Editing a nanobody against a bacterial methyltransferase

The target was a bacterial S-adenosyl-L-methionine-dependent methyltransferase.

Target sequence: MNKQNQNIQAIGGHILDLYLLASFKFKNPHSYTKFRQIKSLKKRTNASVFVETGTYLGVTTKRCAPIFNQVYTIELDKELAELAKSFLSNNKNVEVLQGDALKVLPQLLKREEINDALVFLDGHFSGGITACGEIPEPGIEEIKILAQHKHKIRCIVVDDFRSFGTESSFPTKFELLKAAEEYFHDYEITVHLDQLIIVK

Starting nanobody, numbered sequentially along the chain: DVQLVESGGGVVQPGGSLRLSCVASGYTVDENVNGWYRQAPGKEREKVAHIFFEDVTDYADSAKGRFTISRDESKNTVYLQMNSLRPEDTAAYYCRAFVPSRDSFYWGQGTLVTVSS

A model of the two together, with the target as the first chain:
């Protein structure tokens, strides 16, 4: 990558995007697709802070770190949170917060420095050793929390929209959309690429 | 059907070297997070090293500069090269993996390293 790295600065994001695609596409294709959508929404909304529920291994978090001023990511599972902290240790603008998003988000959003946030909600139970809080799919409750801080929020993304209404522990798509309309009716609410997207 | 089998432990004099191996089955070592941990007698198990996606590595302070974690995809094996060994490195060493396709952590059974004159 020596000569390509110099030319990458001149050709910019196209070559870096191709490198990231080649590096992660065969290993973590969903994570790279997710990052490209977050990048697009960041540009559209002019967001500067990334807030993520469901750190998991921190791959999306790491990809987002270079394009946001600050990144906050919440992981319920203590072991996954410690692993993600190690993975993200060189990303100085990233804070990994271990805990239940329903308890961590309200405290996080009280911080005065958090503004212009893109909030990515992805902290759902997957059935493995992934920890499950008191509410296995907390998307509606998270929307209610975010509504108390609307002035800080440029964008909300709820991932895995297709899963709503397909499992007994999940609210229905109607219940999720109803909550979005009730609390964020003054935002633009769309469904795109398996995500509920709420833009100021 | 995920298994991790360590080898390469033994008795070595201070200043010596050992290479630990962890042969994985049931998953591919390049698509997972792999690590080495150790537990000295009477102490809690502690991180030694991790190797993450794109070969991002992380080391405990006690290991930096002396130990190197690596992997060989063709042999589905994770290594820990341990150089400049000290008596305080005496411990049981465990291979660990987080396998995203299984959403689970896995441990090997451990290999003993004794550093003594």
């Amino acid at each position: 990558m020596n000569k390509q790295n110099q030319n990458i600065q001149a050709i910019g994001g196209h070559i870096l995007d191709l490198y990231l695609l080649a590096s992660f596409k065969f290993k973590n294709p969903h994570s790279y697709t997710k990052f490209r959508q977050i990048k697009s929404l960041k540009k559209r909304t002019n967001a500067s802070v990334f807030v993520e529920t469901g750190t998991y291994l921190g791959v999306t978090t790491k990809r987002c770190a270079p394009i946001f001023n600050q990144v906050y990511t919440i992981e319920l599972d203590k072991e996954l949170a410690e692993l993600a902290k190690s993975f993200l240790s060189n990303n100085k603008n990233v804070e990994v917060l271990q805990g239940d998003a329903l308890k961590v988000l309200p405290q996080l959003l009280k911080r005065e420095e958090i503004n212009d946030a893109l909030v990515f909600l992805d902290g759902h139970f997957s059935g493995g050793i992934t920890a499950c809080g008191e509410i296995p799919e907390p998307g509606i409750e998270e929307i209610k929390i975010l509504a108390q801080h609307k002035h800080k929020i440029r964008c909300i993304v709820v991932d895995d929209f297709r899963s709503f209404g397909t499992e007994s522990s999940f609210p229905t798509k109607f219940e999720l959309l109803k909550a979005a309309e009730e609390y964020f009716h003054d935002y633009e609410i769309t469904v795109h690429l398996d995500q509920l997207i709420i833009v100021k | 059907d995920v298994q991790l089998v360590e080898s390469g432990g033994g008795v070595v004099q201070p200043g010596g070297s050992l290479r630990l191996s962890c042969v994985a089955s049931g998953y591919t070592v390049d698509e997972n997070v792999n690590g080495w941990y150790r537990q000295a007698p009477g102490k809690e198990r502690e991180k030694v090293a991790h190797i993450f996606f794109e070969d991002v590595t992380d080391y405990a302070d006690s290991a930096k500069g002396r130990f190197t974690i690596s992997r060989d995809e063709s042999k589905n094996t994770v290594y820990l090269q341990m150089n400049s060994l000290r008596p305080e490195d005496t411990a049981a060493y465990y291979c660990r993996a987080f396998v995203p396709s299984r959403d689970s952590f896995y441990w090997g059974q451990g290999t003993l390293v004794t550093v003594s004159s």

All structures and binding outcomes here were computed from modeled interfaces, and none was measured.

The first design made two edits in the nanobody's CDR2, Phe52Tyr and Val56Ile. Phe52 had rested against the target's Leu83, Ser86 and Phe87, and Val56 against Phe87. The pair came out behind the starting design in the prediction. Tyr52 hydrogen-bonded to the backbone of Phe87 but left Leu83 and Ser86, while Ile56 reached the target's Lys62 as well as Phe87. CDR3 lost several contacts too, so the extra bulk may have disturbed the wider fit.

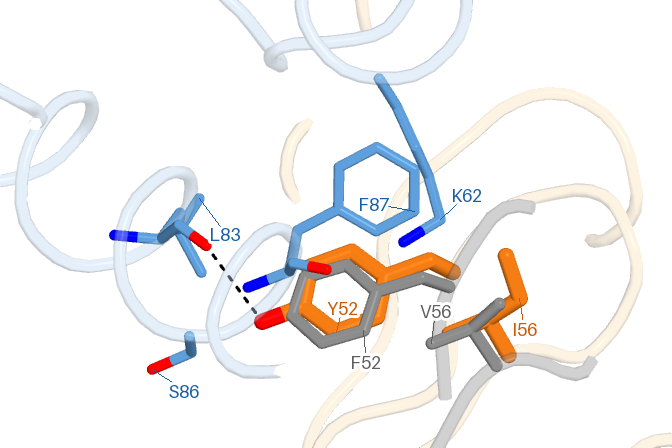
Phe52Tyr and Val56Ile near the target's Lys62, Leu83, Ser86 and Phe87, with old side chains gray, new ones orange and target residues blue. These views use one predicted model apiece and draw its polar contacts as dashes; the description keeps to bonds found in a majority of the models.

The second design combined Glu54Leu and Asp58Leu, also in CDR2. Glu54 had no lasting contact, whereas Asp58 lay against the target's Ser86 and hydrogen-bonded to it. These edits were predicted to be very damaging. Leu54 found no partner, and Leu58 still touched Ser86 but could not bond to it. Offering a serine hydroxyl only hydrocarbon was a plausible cost, though either leucine could have contributed.

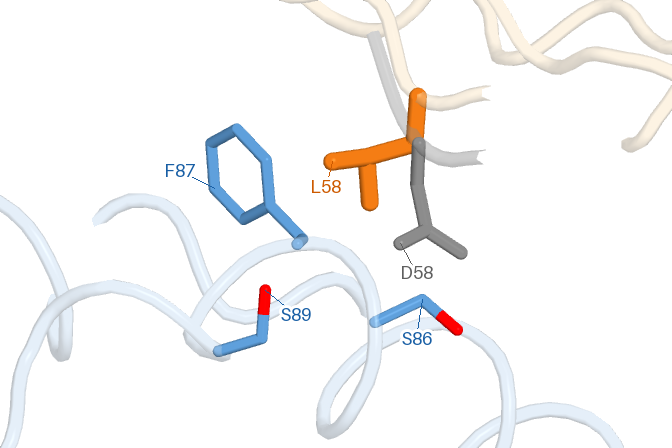
Asp58Leu beside the target's Ser86, Phe87 and Ser89.

Arg96Asn and Phe98Tyr altered CDR3. Arg96 had formed a salt bridge with the target's Glu79, and Phe98 had nestled among its Tyr56, Leu57, Leu80 and Ile129. The changes were predicted to destabilize the complex. Short, neutral Asn96 made no stable contact. Tyr98 kept the old packing, added Leu83 and hydrogen-bonded to Tyr56, but the nanobody's Asp103 lost its own bond to that residue. The exchange probably did little to repay the missing salt bridge.

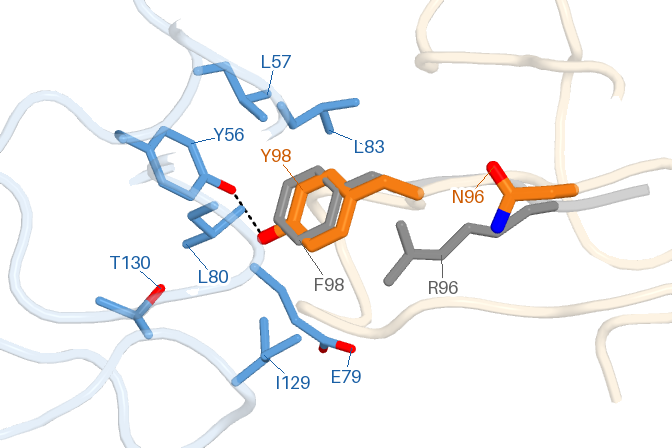
Arg96Asn and Phe98Tyr with the target's Tyr56, Leu57, Glu79, Leu80, Leu83, Ile129 and Thr130.

Asp103Phe was a single edit in CDR3. The aspartate had hydrogen-bonded to the target's Tyr56 and Thr130 and to the backbone from Gly128 to Thr130. The replacement was predicted to be harmful. Phe103 settled against the target's Tyr56, Leu80 and Phe125, the pose shifted, and the nanobody's Phe98 and Phe105 both left Ile129. New hydrophobic contact apparently could not make up for a polar network that had helped position the loop.

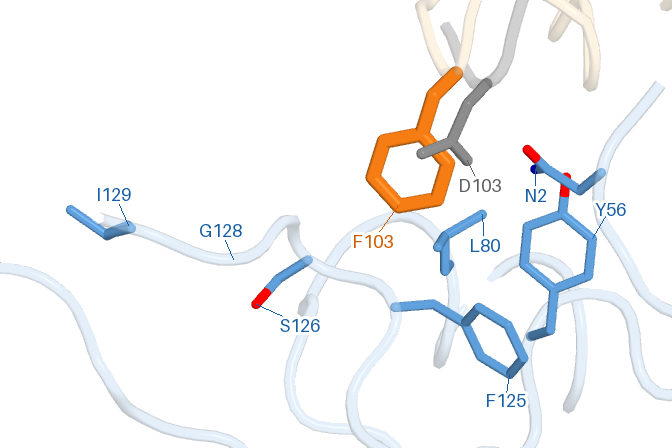
Asp103Phe among target residues including Tyr56, Leu80, Phe125, Gly128 and Ile129.

Asp58Tyr replaced the CDR2 aspartate that bonded to the target's Ser86. This design came out ahead in the prediction and became the incumbent. Tyr58 leaned on Ser86 without a hydrogen bond, but the nanobody's framework residue Lys47 now bonded to Ser86 and to the backbone of the target's Glu82. In CDR1, Glu31 also met the target's Lys27. The benefit may have come from the ring's broad surface together with these indirect gains.

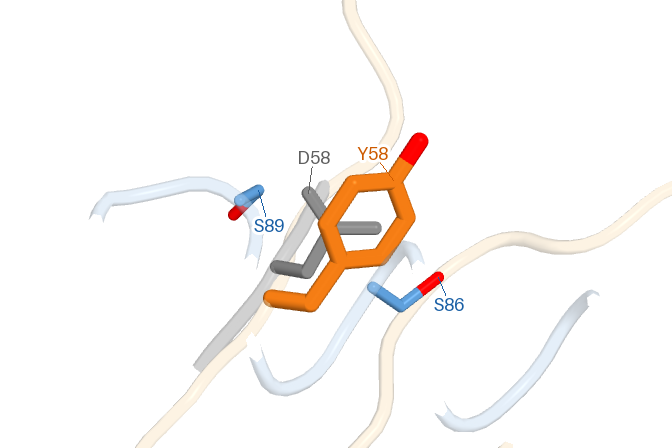
Asp58Tyr beside the target's Ser86 and Ser89.

Glu31Asp and Phe52Pro were then made on the new incumbent. Glu31 had touched the target's Lys27, and Phe52 had covered Leu83, Ser86 and Phe87. The design fell far behind in the prediction, and the model could not place it reliably on the target. There were thus no contacts to interpret, although proline both removes an aromatic ring and constrains the backbone, making it the likelier culprit.

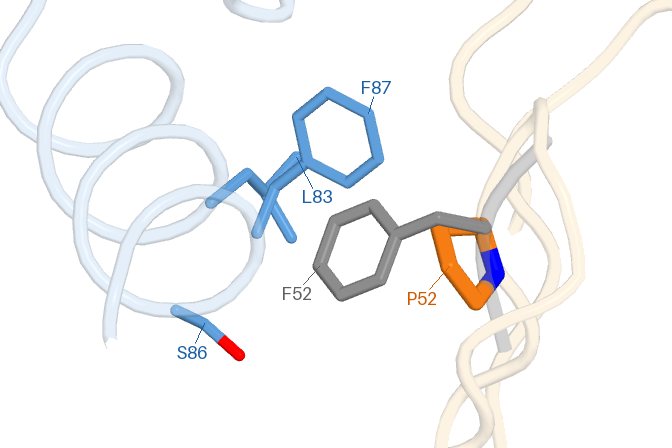
Phe52Pro with the target's Leu83, Ser86 and Phe87.

Another design paired Glu54Tyr with Phe98Arg. In the incumbent, Glu54 touched the target's Phe24, while Phe98 sat among Tyr56, Leu57, Leu80, Leu83 and Ile129. The pair was predicted to be severely damaging, again without a trustworthy binding arrangement. Burying a charged arginine among largely hydrophobic residues would be costly, but that explanation remained an inference and did not clear Tyr54.

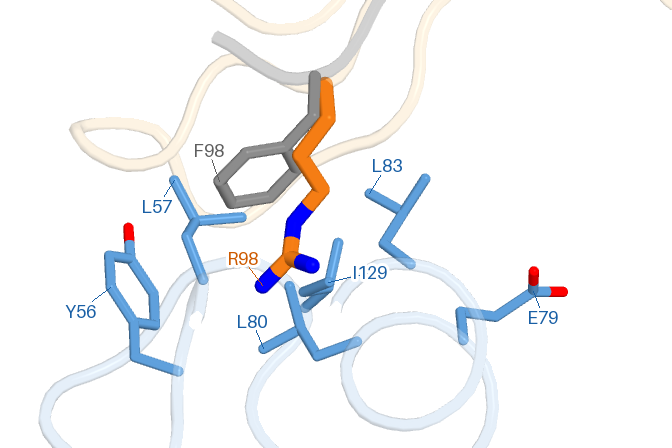
Phe98Arg laid onto the earlier design's pose, with the target's Tyr56, Leu57, Glu79, Leu80, Leu83 and Ile129.

Val56Thr and Pro100Ile changed one residue each in CDR2 and CDR3. Val56 had contacted the target's Lys62 and Phe87, and Pro100 its Leu57. Together the edits were predicted to be advantageous, and both joined Tyr58 in the incumbent. Thr56 kept only Phe87, and Ile100 stayed on Leu57, so the contacts did not explain the gain. Isoleucine might have fitted the leucine better, or threonine might have suited a partly exposed site, but neither was tested alone.

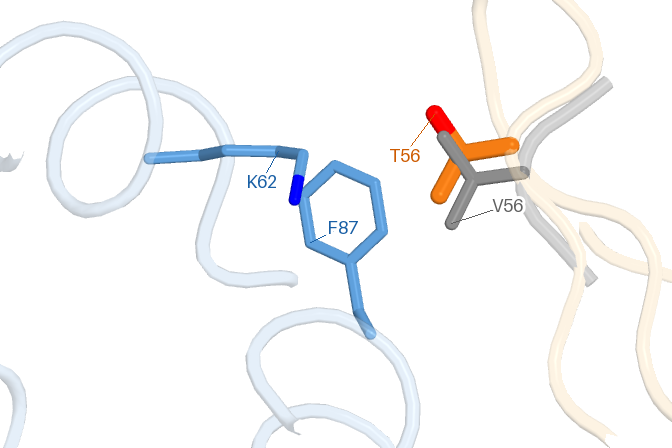
Val56Thr near the target's Lys62 and Phe87.

Thr56Asp and Phe98Leu followed. Thr56 had rested on the target's Phe87, and Phe98 now lay against Tyr56, Leu57 and Leu80. The prediction put this design well behind the incumbent. Asp56 traded Phe87 for a salt bridge with the target's Lys62, while Leu98 touched Leu57, Leu83 and Ile129 but lost Tyr56 and Leu80. An exposed salt bridge competes with water and may have been poor compensation for the packing surrendered at both sites.

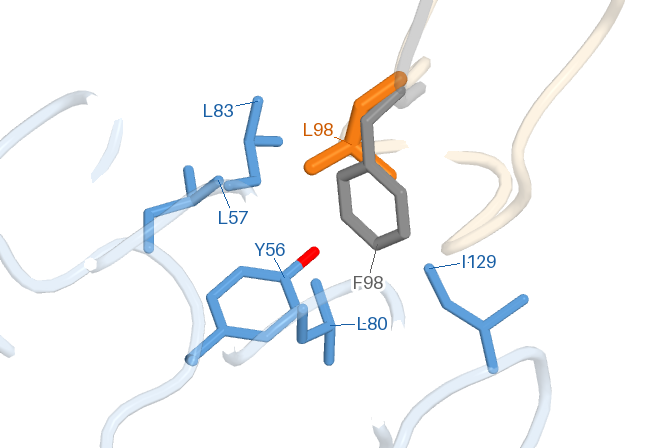
Phe98Leu with the target's Tyr56, Leu57, Leu80, Leu83 and Ile129.

Phe53His and Tyr58Leu exchanged two aromatic residues in CDR2. Phe53 had covered the target's Leu57 and Val59, and Tyr58 its Ser86 and Ser89. The combination was predicted to destabilize the complex greatly. The smaller, more polar His53 retained only Leu57, Leu58 moved from the serines to Phe87, and the nanobody's Lys47 lost its hold on the target's Glu82. Both edits plausibly weakened the fit, and their shares could not be separated.

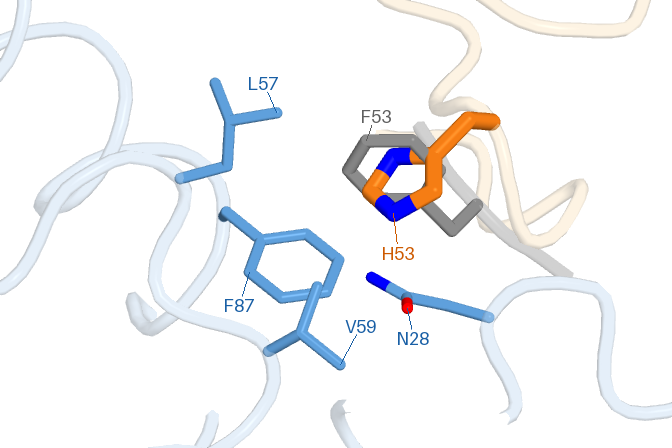
Phe53His with the target's Asn28, Leu57, Val59 and Phe87.

Asp30Val, Phe52Tyr, Glu54Gly and Tyr58Asp came as a set. Asp30 in CDR1 had just grazed the target's Lys27, and Glu54 had no regular partner. Phe52 had lain on the target's Leu83, Ser86 and Phe87, and Tyr58 on Ser86 and Ser89. The set was predicted to be very harmful. Val30 and Gly54 held nothing, and Tyr52 again bonded to the Phe87 backbone while leaving Ser86. Asp58 touched Ser86 without bonding, and the nanobody's Lys47 released the target's Glu82. Those unreplaced polar interactions may have mattered, as may a loop loosened by glycine.

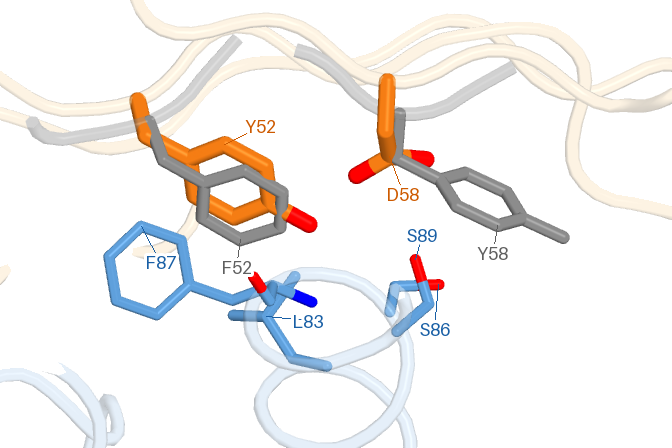
Phe52Tyr and Tyr58Asp with the target's Leu83, Ser86, Phe87 and Ser89.

Asp30Ile changed only the CDR1 residue that brushed the target's Lys27. It was predicted to be tolerated, ranking about level with the incumbent, and was not kept. Ile30 had no persistent contact, though the nanobody's Phe98 picked up the target's Leu83. Position 30 seemed too peripheral for this large change in chemistry to matter.

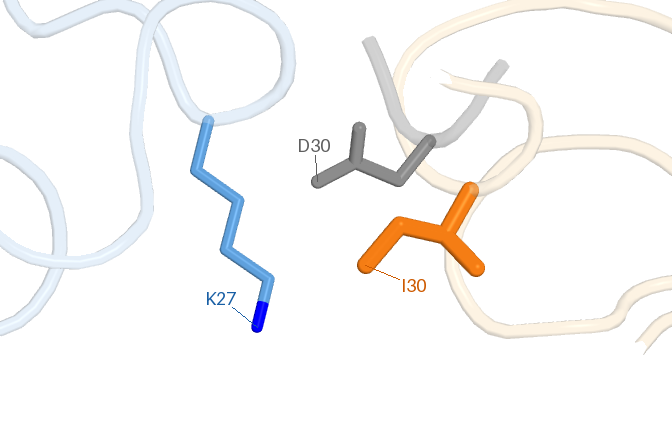
Asp30Ile near the target's Lys27.

Tyr58Arg replaced the ring lying over the target's Ser86 and Ser89. It came out behind in the prediction. Arg58 hydrogen-bonded to Ser89 and to the backbone of Ser86 and Phe87, but it brought positive charge close to the target's Lys62. The nanobody's Lys47 also lost its bonds to the target's Glu82. Repulsion and that loss probably outweighed the new hydrogen bonds.

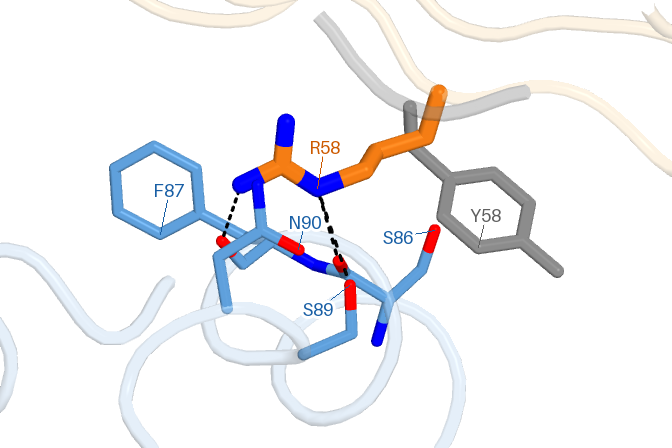
Tyr58Arg with the target's Ser86, Phe87, Ser89 and Asn90.

Thr56Asn and Phe98Ile revisited two positions, the first touching the target's Phe87 and the second its Tyr56, Leu57 and Leu80. The prediction marked the pair as highly damaging. Asn56 stayed on Phe87, but Ile98 reached only Leu57 and Leu83. The nanobody's Val33 and Phe52 came off Leu83, and its Asp30 gained a salt bridge to the target's Lys27 while Lys47 lost one to Glu82. Like leucine, isoleucine seemed unable to span the ring's footprint, although position 56 had changed on both occasions.

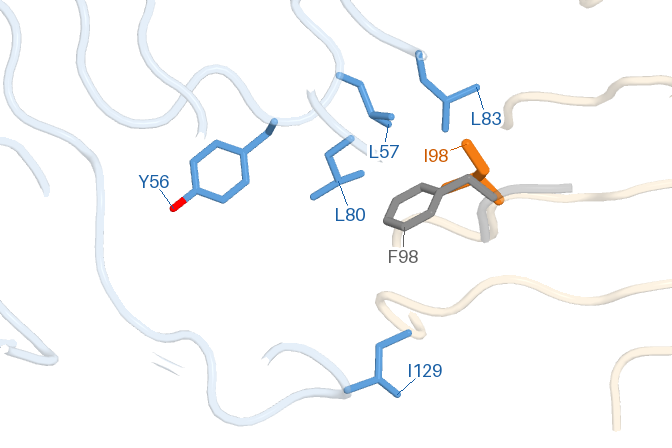
Phe98Ile with the target's Tyr56, Leu57, Leu80, Leu83 and Ile129.

Thr28Ser, Asp30Asn, Glu54Asp and Tyr58Asp formed another set. Thr28 and Glu54 had no consistent partners, Asp30 skimmed the target's Lys27, and Tyr58 covered Ser86 and Ser89. These edits were predicted to stabilize the complex, and all four entered the incumbent. Ser28 and Asn30 remained free, but the pose shifted. Asp54 formed a salt bridge with the target's Lys62 and touched Phe87, while Asp58 hydrogen-bonded to both serines. The nanobody's His50 bonded to Ser86 and its Thr56 to Lys62, as Lys47 let go of the target. Tyr58Asp had also appeared in a losing set, so the gain probably reflected this whole polar network.

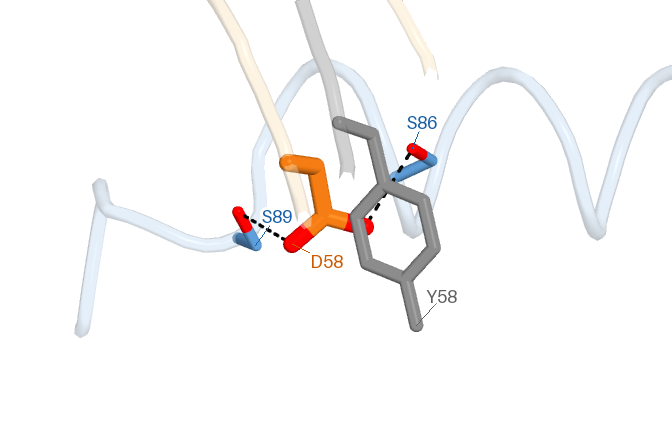
Tyr58Asp beside the target's Ser86 and Ser89.

Phe53Pro and Asp54Arg changed neighboring CDR2 residues. Phe53 had rested on the target's Val59 and Phe87, and Asp54 had paired with Lys62 and touched Phe87. The edits were predicted to be harmful. Pro53 lost the packing, Arg54 approached the target's similarly charged Arg63, and the nanobody's Thr56 lost its bond to Lys62. Removing hydrophobic cover and turning attraction into repulsion probably both contributed.

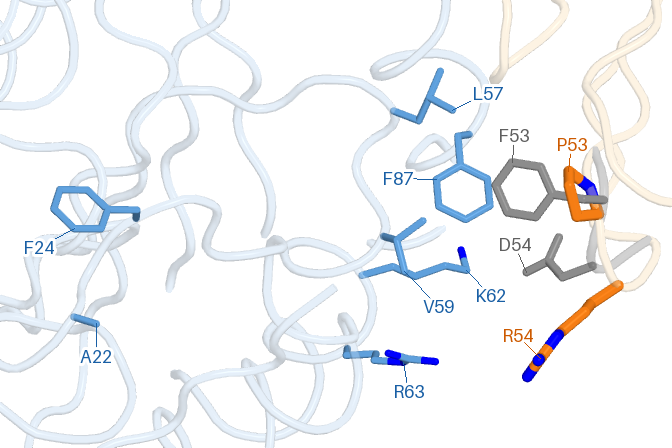
Phe53Pro and Asp54Arg among target residues including Val59, Lys62, Arg63 and Phe87.

The best design overall was therefore the incumbent carrying Thr28Ser, Asp30Asn, Glu54Asp, Val56Thr and Pro100Ile, with position 58 back at its original aspartate. It came out far ahead of the start in the prediction, with a confidently modeled interface.

Final nanobody: DVQLVESGGGVVQPGGSLRLSCVASGYSVNENVNGWYRQAPGKEREKVAHIFFDDTTDYADSAKGRFTISRDESKNTVYLQMNSLRPEDTAAYYCRAFVISRDSFYWGQGTLVTVSS

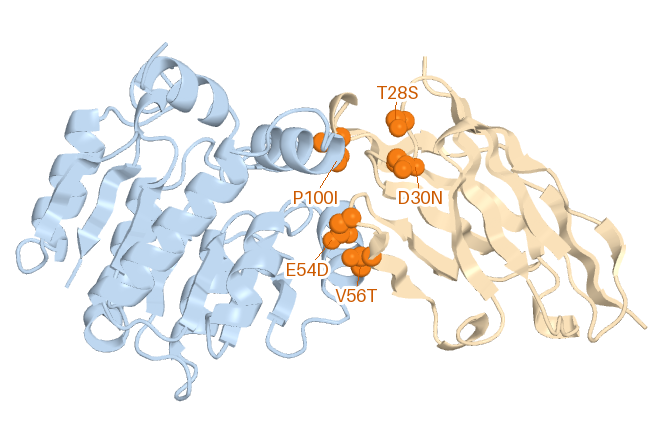
The whole final complex, with the target pale blue, the nanobody pale orange and side chains that differ from the start as orange spheres.

Against this target, the predictions favored a hydrophobic center with a well-matched polar rim. The nanobody's phenylalanines at 52, 53, 98 and 105, helped by Val33 and Ile100, covered the target's Tyr56, Leu57, Val59, Leu80, Leu83 and Phe87. Every design that replaced Phe52, Phe53 or Phe98 lost ground, although each also carried other edits.

At the rim, the favored nanobody offered Arg96 to the target's Glu79, Asp103 to its Tyr56, and Asp54 and Thr56 to its Lys62. The target's Ser86 and Ser89 suited either tyrosine at position 58 or, with suitable neighbors such as His50 and Asp54, aspartate, while position 30 appeared permissive. The predictions argued against positive charge near the target's Lys62 and Arg63, leucine at nanobody position 58, proline in place of the CDR2 rings, and trading established packing or a polar network for an isolated new contact.